Designing a nanobody against a putative Leuconostoc transcription regulator

The site on this putative transcription regulator from Leuconostoc poses a problem of mixed chemistry. Its helices and strands present tyrosine rings, a methionine and a proline among polar side chains and charges of both signs. A binder has to cover the nonpolar patches while giving any polar group it buries a partner to replace water.

Target sequence: MSKLNTQLLKGSLEGAMLLIISRENVYGYVLNQRLQASGFNTVADGTIYPALQKLQREGYIIGKMQQSPDGPARKYFKITPAGKQYLALFISAWEQLQTNMGRLIDANKTIN

Starting nanobody (VHH): EVQLVESGGGLVQAGGSLRLSCVASGIDISNSQLAWYRQPPGNERDWVATIDPIDKFYADSVKGRFTVSRDNAKNTLYLQMNSLEPEDTATYYCWDERNNIWGQGTLVTVSS

Backbone model:
């Protein structure tokens, strides 16, 4: 995996994690599977837990022990009200960035 | 392959202390959710404690007496058991959430 690809993924990982956590109750293994299914195929376990620690430290998510339908009790993550507010800001900022970069990329294709 | 090997069980007098170890291979415990369970004679496995990179959780019956910890350099999970009671007599198992793998167990007998 290129260093550039890794840098771009870091900018989106926390937002992607919050999007998943906001839509369903997940524990670490399932969160990783959802990230991979969404195209975050190069995210290692060592990357996910530091990001979860940061989100929890900022008050955006909480962890709770819950019974799992597929086995023993696991730590599930839930988004907090502060996390929902942050996610909304993240989505808005990302959509604007995506629009701005899209315009520049399209202009470059026209020149070529 | 993932493998978990418990050790440190034995016979101890009520009020005593014991430290259990669980050596992991095939996973990096620094990024894992791991747990201790126990199975009293003739009973089902009961949750004891869970640790991940962020949090530690304990069953009410062991809070204040048991401490879960890890040594990432040795890839080893620990359970420090203090103020042991005869009701703590059980086979103790470590469990890896991601792979749903159990160790073979280590027997703890607490005599009155």
């Amino acid at each position: 995996m290129s260093k550039l690809n890794t840098q771009l993924l870091k900018g989106s990982l926390e937002g992607a994690m919050l999007l998943i956590i906001s839509r369903e109750n997940v524990y670490g293994y399932v969160l990783n599977q959802r990230l991979q299914a969404s195209g975050f195929n190069t995210v290692a376990d060592g990357t996910i837990y530091p990001a979860l620690q940061k989100l929890q430290r900022e008050g955006y998510i909480i962890g709770k022990m819950q019974q799992s339908p597929d086995g023993p009790a696991r730590k599930y993550f839930k988004i907090t009200p502060a996390g929902k507010q942050y996610l909304a800001l993240f989505i808005s900022a990302w959509e604007q960035l995506q629009t701005n970069m899209g315009r520049l990329i399209d202009a470059n294709k026209t020149i070529n | 392959e993932v493998q978990l090997v418990e050790s440190g069980g034995g016979l101890v007098q009520a009020g005593g202390s014991l430290r259990l170890s669980c050596v992991a291979s095939g996973i990096d415990i620094s990024n894992s959710q791991l747990a201790w369970y126990r199975q009293p004679p003739g009973n089902e496995r009961d949750w004891v404690a869970t640790i991940d990179p962020i949090d530690k959780f304990y069953a009410d019956s062991v809070k204040g007496r048991f401490t879960v910890s890890r040594d990432n350099a040795k890839n080893t999970l620990y359970l420090q058991m203090n103020s042991l009671e005869p009701e703590d007599t059980a086979t103790y198992y470590c469990w890896d959430e991601r792979n749903n793998i159990w160790g073979q167990g280590t027997l703890v007998t607490v005599s009155s």

All structures and outcomes here come from computation, with no laboratory measurement behind them. Residues are numbered sequentially along each chain, not by an antibody scheme. Each step makes one or more substitutions in the reference, the best design so far, and is compared with it.

Step 1. Do R98T and N100T, both in CDR3, make the binder less effective at binding the target? Prediction: no, it is about equally effective. Binder R98 forms a salt bridge with target D45, whereas T98 rests against target Y29. N100 only grazes target P72 and R74, and T100 has no steady contact. Elsewhere, binder I54 gains target Y49 and F77, and binder W95 loses R74. The salt bridge seems dispensable here, perhaps because new packing offsets it. The starting design remains the reference.

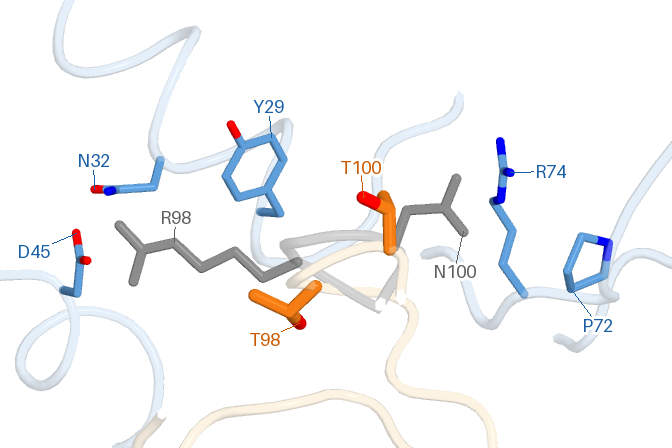
R98T and N100T near target Y29, D45, P72 and R74, with old side chains in gray, new ones in orange and target residues in blue. These views use one predicted model apiece and draw its polar contacts as dashes; a bond that most other predictions lack is treated as absent in the text.

Step 2. Does pairing I54L in CDR2 with N100F in CDR3 weaken or strengthen binding? Prediction: it weakens it. Binder I54 lies against target L52, Q53 and Q56, while N100 hardly reaches the target. The variant cannot be placed reliably on the target, so its contacts are unknown. Leucine branches differently from isoleucine and phenylalanine adds bulk; either might disturb the fit. Neither is kept.

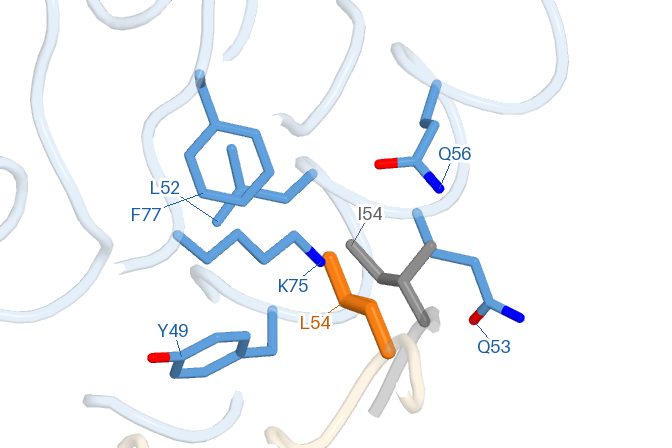
I54L beside target L52, Q53 and Q56.

Step 3. If we make E97L and R98G in CDR3, do we lose affinity? Prediction: yes, affinity falls. In the reference, binder E97 contacts target Y27 and R74, and R98 pairs with target D45. No dependable complex emerges for the variant. Leucine removes a polar group and glycine may loosen the loop, but their effects cannot be separated. Both are dropped.

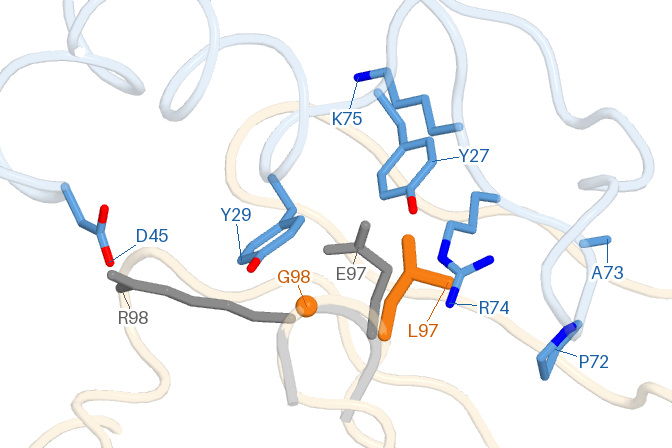
E97L and R98G, laid onto the earlier design's pose, near target Y27, D45 and R74.

Step 4. Is the variant with N31I in CDR1 and R98D in CDR3 worth synthesizing for tighter binding? Prediction: no, it probably binds worse. Binder N31 only brushes target D45, G46 and Y49, while R98 bridges to D45. The variant's placement is uncertain. An aspartate facing D45 could turn attraction into repulsion, though I31 may also contribute. The reference stays.

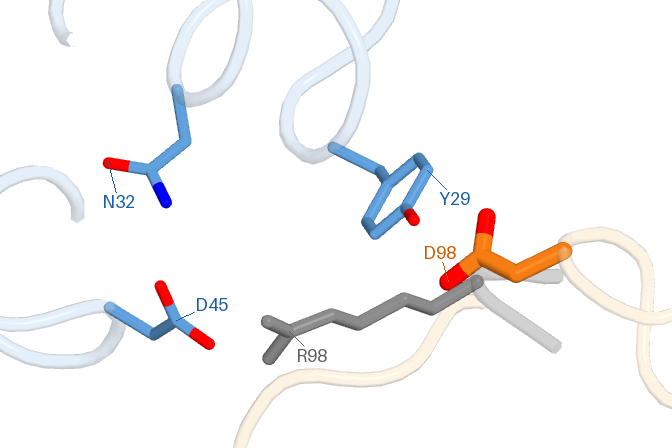
R98D near target Y29, N32 and D45.

Step 5. Does D52I in CDR2 leave binding intact? Prediction: no, it impairs binding. Binder D52 touches target Y49 and forms a salt bridge with target K75. Isoleucine cannot pair with a lysine's charge, which plausibly explains why no convincing complex forms. D52 is retained.

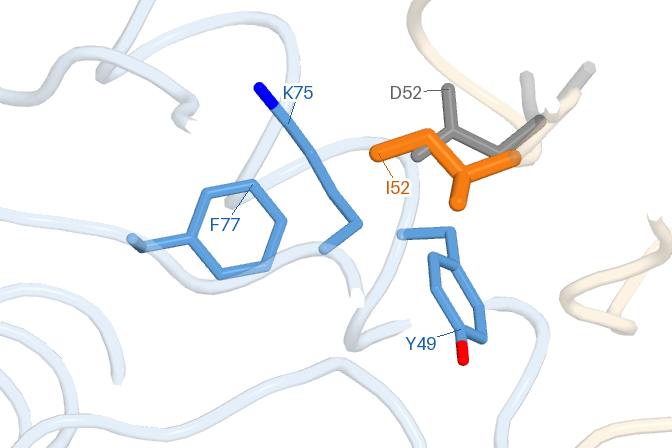
D52I beside target Y49, K75 and F77.

Step 6. Can you say whether P53L in CDR2 raises affinity? Prediction: it doesn't; it lowers it. Binder P53 sits against the ring of target Y49, and the leucine variant has no well-defined position on the target. Leucine is also nonpolar, so the missing ingredient may be proline's compact shape or its restraint on the backbone. P53 stays.

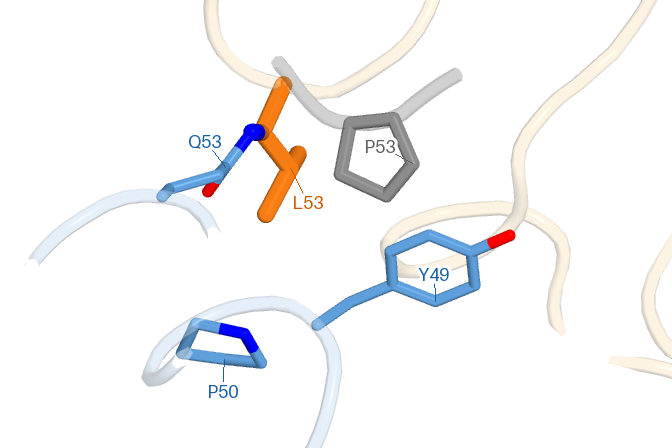
P53L near target Y49, P50 and Q53.

Step 7. Do D52I and F57L, both in CDR2, render the binder less effective? Prediction: yes, less effective. Binder D52 pairs with target K75, and F57 covers target M65 and K75. The variant's contacts cannot be established. D52I is already unfavorable alone, so this shows only that F57L does not rescue it. Neither is carried forward.

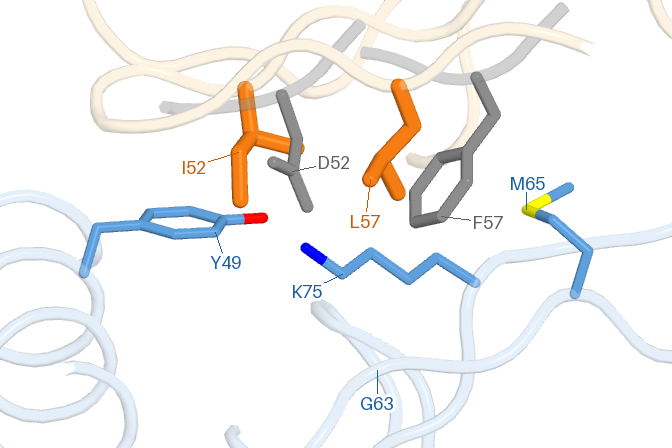
D52I and F57L near target Y49, M65 and K75.

Step 8. Does F57T by itself weaken or strengthen binding? Prediction: it weakens it. The ring of binder F57 offers a broad nonpolar face to target M65 and K75, which suits methionine and the hydrocarbon stem of lysine. Threonine is probably too small and polar to do the same, and no reliable arrangement is found. F57 is retained.

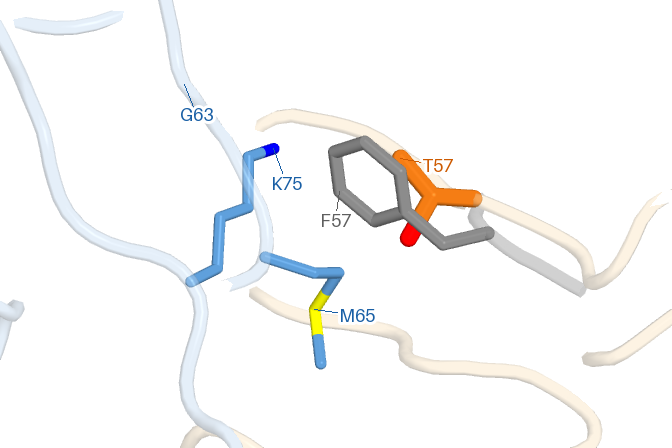
F57T beside target G63, M65 and K75.

Step 9. If we make I54Q in CDR2 and R98M in CDR3, do we lose affinity? Prediction: yes, affinity drops. The pair replaces a nonpolar contact on target L52, Q53 and Q56 with a polar side chain, and removes the charge facing target D45. With no trustworthy model of the complex and both substitutions present, the loss cannot be assigned to either. The reference is unchanged.

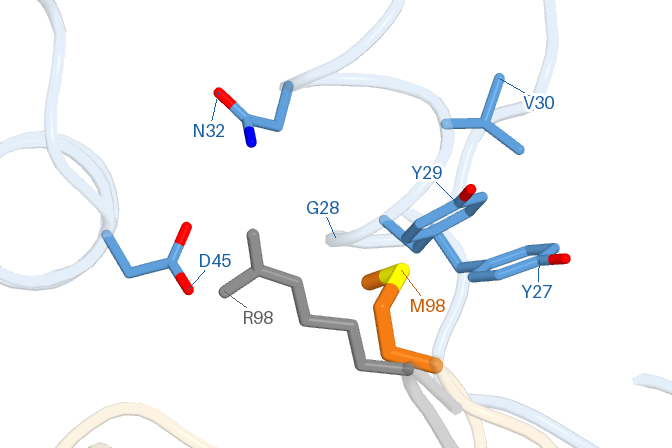
R98M, laid onto the earlier design's pose, near target Y29, N32 and D45.

Step 10. Is the variant with F57M in CDR2 and N100R in CDR3 worth making for tighter binding? Prediction: no, it likely binds worse. Its position on the target is unresolved. Methionine lacks the flat ring that binder F57 lays on target M65 and K75, and R100 adds positive charge at a position that skims target R74. Either could be responsible, and both are discarded.

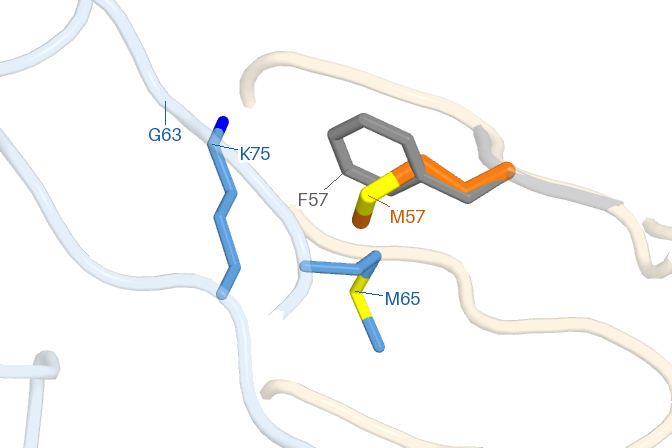
F57M, laid onto the earlier design's pose, near target G63, M65 and K75.

Step 11. Does D52N in CDR2 leave binding intact? Prediction: no, binding suffers. Asparagine is close to aspartate in size and can still make hydrogen bonds, but it cannot form the salt bridge to target K75. The variant settles into no clear complex, which suggests that the charge itself matters. D52 stays.

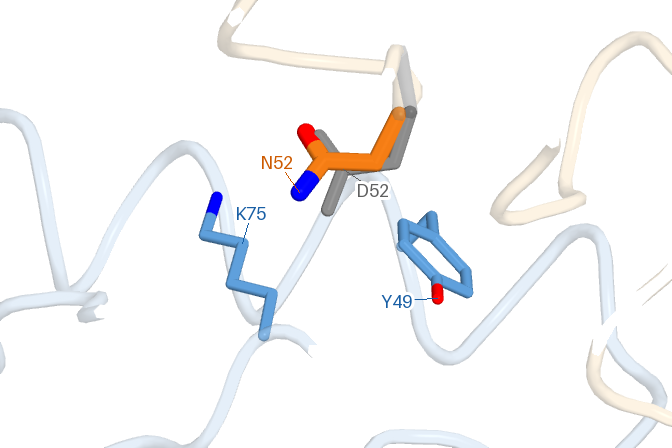
D52N, laid onto the earlier design's pose, beside target Y49 and K75.

Step 12. Can you say whether N99K in CDR3 raises affinity? Prediction: it does. Neither the asparagine nor the lysine holds a steady contact with the target, so the contacts do not explain the gain. An effect on loop shape or longer-range electrostatics is possible. The N99K variant becomes the reference.

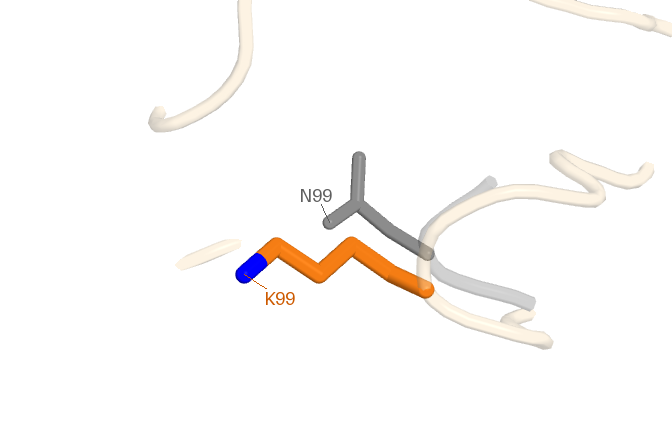
N99K, with no target residue close enough to be drawn.

Step 13. Does P53E in CDR2 make the binder less effective? Prediction: yes, far less effective. Binder P53 still rests on target Y49 in the reference, and the variant cannot be positioned with confidence. Like leucine, glutamate gives up the rigid ring, and it also brings a charge to a nonpolar contact. Both results suggest a need for proline, which is kept.

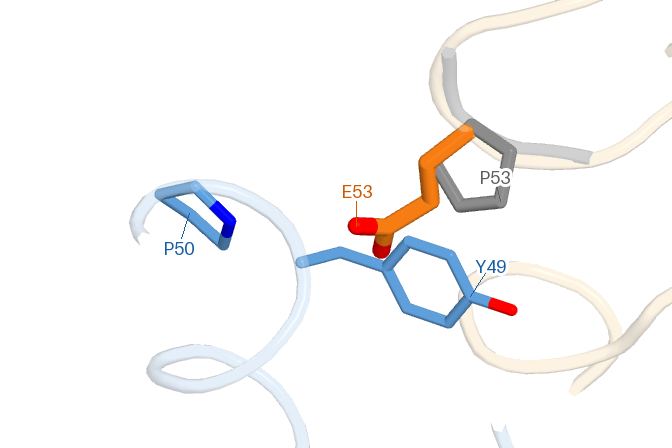
P53E, laid onto the earlier design's pose, near target Y49 and P50.

Step 14. Does D52E in CDR2 weaken or strengthen binding? Prediction: it weakens it greatly. Binder D52 lies against target K75 and pairs with its charge. Glutamate keeps the negative charge but is one methylene longer, and no reliable complex results. Taken with D52I and D52N, this implies that both charge and reach matter. The reference keeps D52.

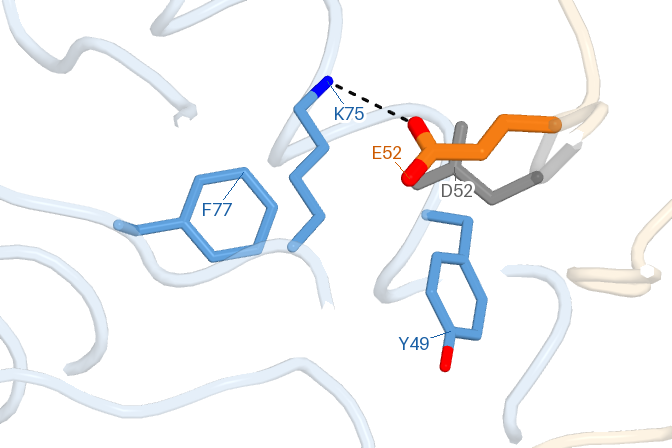
D52E beside target Y49, K75 and F77.

Step 15. If we make E97D and R98M in CDR3, do we lose affinity? Prediction: no, we gain it. Binder E97 contacts target Y27 and R74; the shorter D97 instead nestles against G28 and hydrogen-bonds to the backbone of G28 and Y29, including a backbone-to-backbone bond with Y29. R98 touches target Y29 and bridges to D45, whereas M98 spreads over target G28, N32, D45, I48 and Y49. Binder W95 also gains target Y27, and binder N100 gains Y29. Backbone bonding and wider packing seem to outweigh the lost salt bridge. R98M also appears in the unfavorable pair of step 9, and neither substitution is tested alone, so the credit is shared. Both join N99K in the reference.

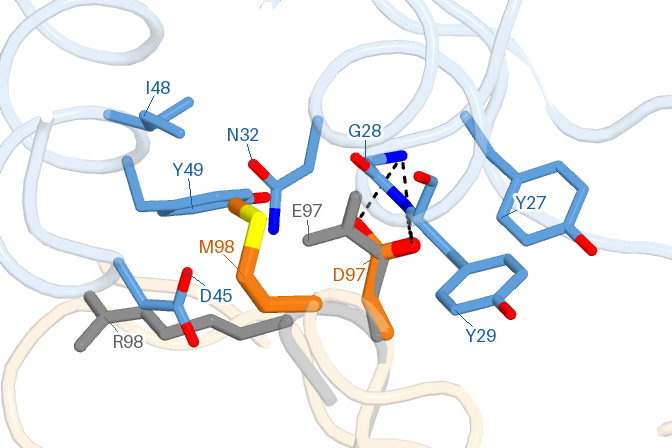
E97D and R98M, with the old binder laid onto the new pose, near target Y27, G28, Y29, D45 and Y49.

Step 16. Is the T50K variant, changed in CDR2, worth synthesizing for tighter binding? Prediction: no, it probably binds much worse. Binder T50 makes only glancing contact with target M65 and K75, yet the variant has no credible placement. A long, positive side chain may crowd this spot or repel K75, so light contact need not mean spare room. T50 stays.

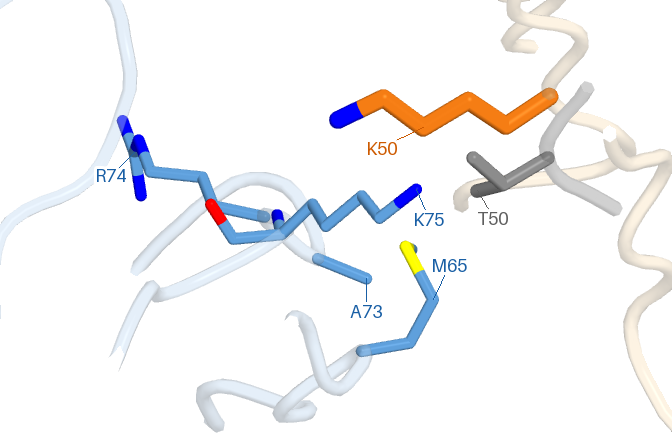
T50K near target M65, A73, R74 and K75.

Step 17. Does I54D in CDR2 leave binding intact? Prediction: no, it impairs binding severely. In this reference, binder I54 lies along target Q53, Q56 and R57. Aspartate might in principle pair with R57, but no dependable complex appears. These long polar side chains also have hydrocarbon stems, and isoleucine probably fits them better than a short, charged group does. I54 is retained.

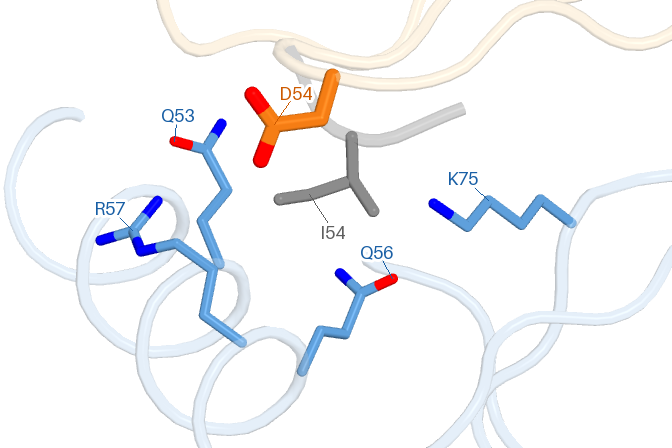
I54D, laid onto the earlier design's pose, near target Q53, Q56 and R57.

Step 18. Can you say whether S32T in CDR1 raises affinity? Prediction: it does. Serine and threonine both just brush target Y49, and binder M98 loses its contacts with target G28, N32 and I48. The contacts do not account for the gain, though threonine's extra methyl group might steady the loop. S32T is carried forward.

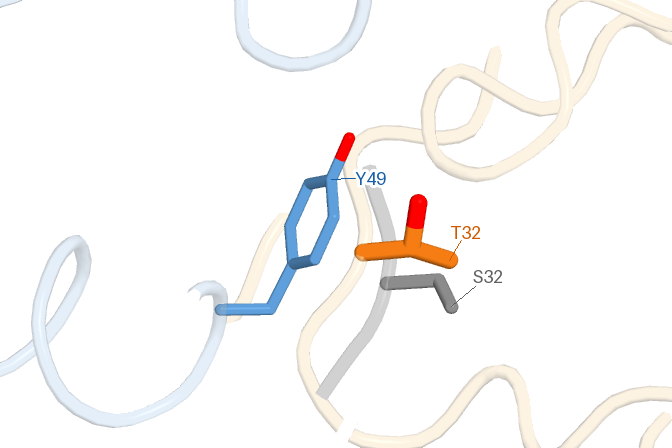
S32T beside target Y49.

The best design overall carries S32T, E97D, R98M and N99K. It is predicted to bind far better than the start, with moderate confidence in the modelled interface.

Final nanobody: EVQLVESGGGLVQAGGSLRLSCVASGIDISNTQLAWYRQPPGNERDWVATIDPIDKFYADSVKGRFTVSRDNAKNTLYLQMNSLEPEDTATYYCWDDMKNIWGQGTLVTVSS

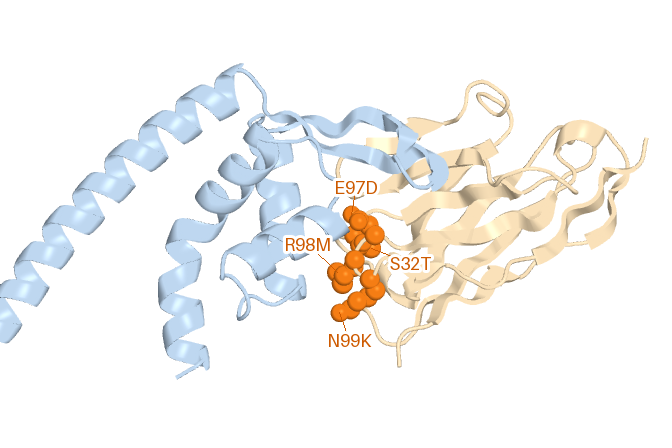
The whole final complex, with the target in pale blue, the binder in pale orange and the side chains that differ from the start as orange spheres.

Around target K75 and M65, the predictions favor keeping the starting chemistry. K75 is met by salt bridges from binder D52 and D55 and by a hydrogen bond from binder Q33 to its backbone, and position 52 appears to need a short acid. Binder F57 supplies an aromatic face to M65 and K75, with W47 and the small T50 also on M65. Framework residues Y37 and W102 cover target P72, and Y37 hydrogen-bonds to the backbone of A73; the framework, Q33 and D55 are never varied. On the helix bearing target Q53, Q56 and R57, the favored side chains are a rigid proline at binder 53 and a nonpolar isoleucine at 54.

In CDR3, the predictions favor a short acid at 97, bonded to the backbone of target G28 and Y29, together with a flexible methionine at 98 against D45 and Y49. Lysine is favored at 99 and forms a salt bridge with D45 in the final model, although it has no steady contact when first introduced. Binder W95 and N100 add packing on target Y27 and Y29, respectively. In CDR1, N31 rests on target Y49 and P50, and threonine is preferred at 32 for reasons that remain unclear. The changes the predictions most clearly argue against lie in CDR2: neutralizing or lengthening D52, replacing P53, putting an acid at 54, shrinking F57 to threonine, or placing a lysine at 50.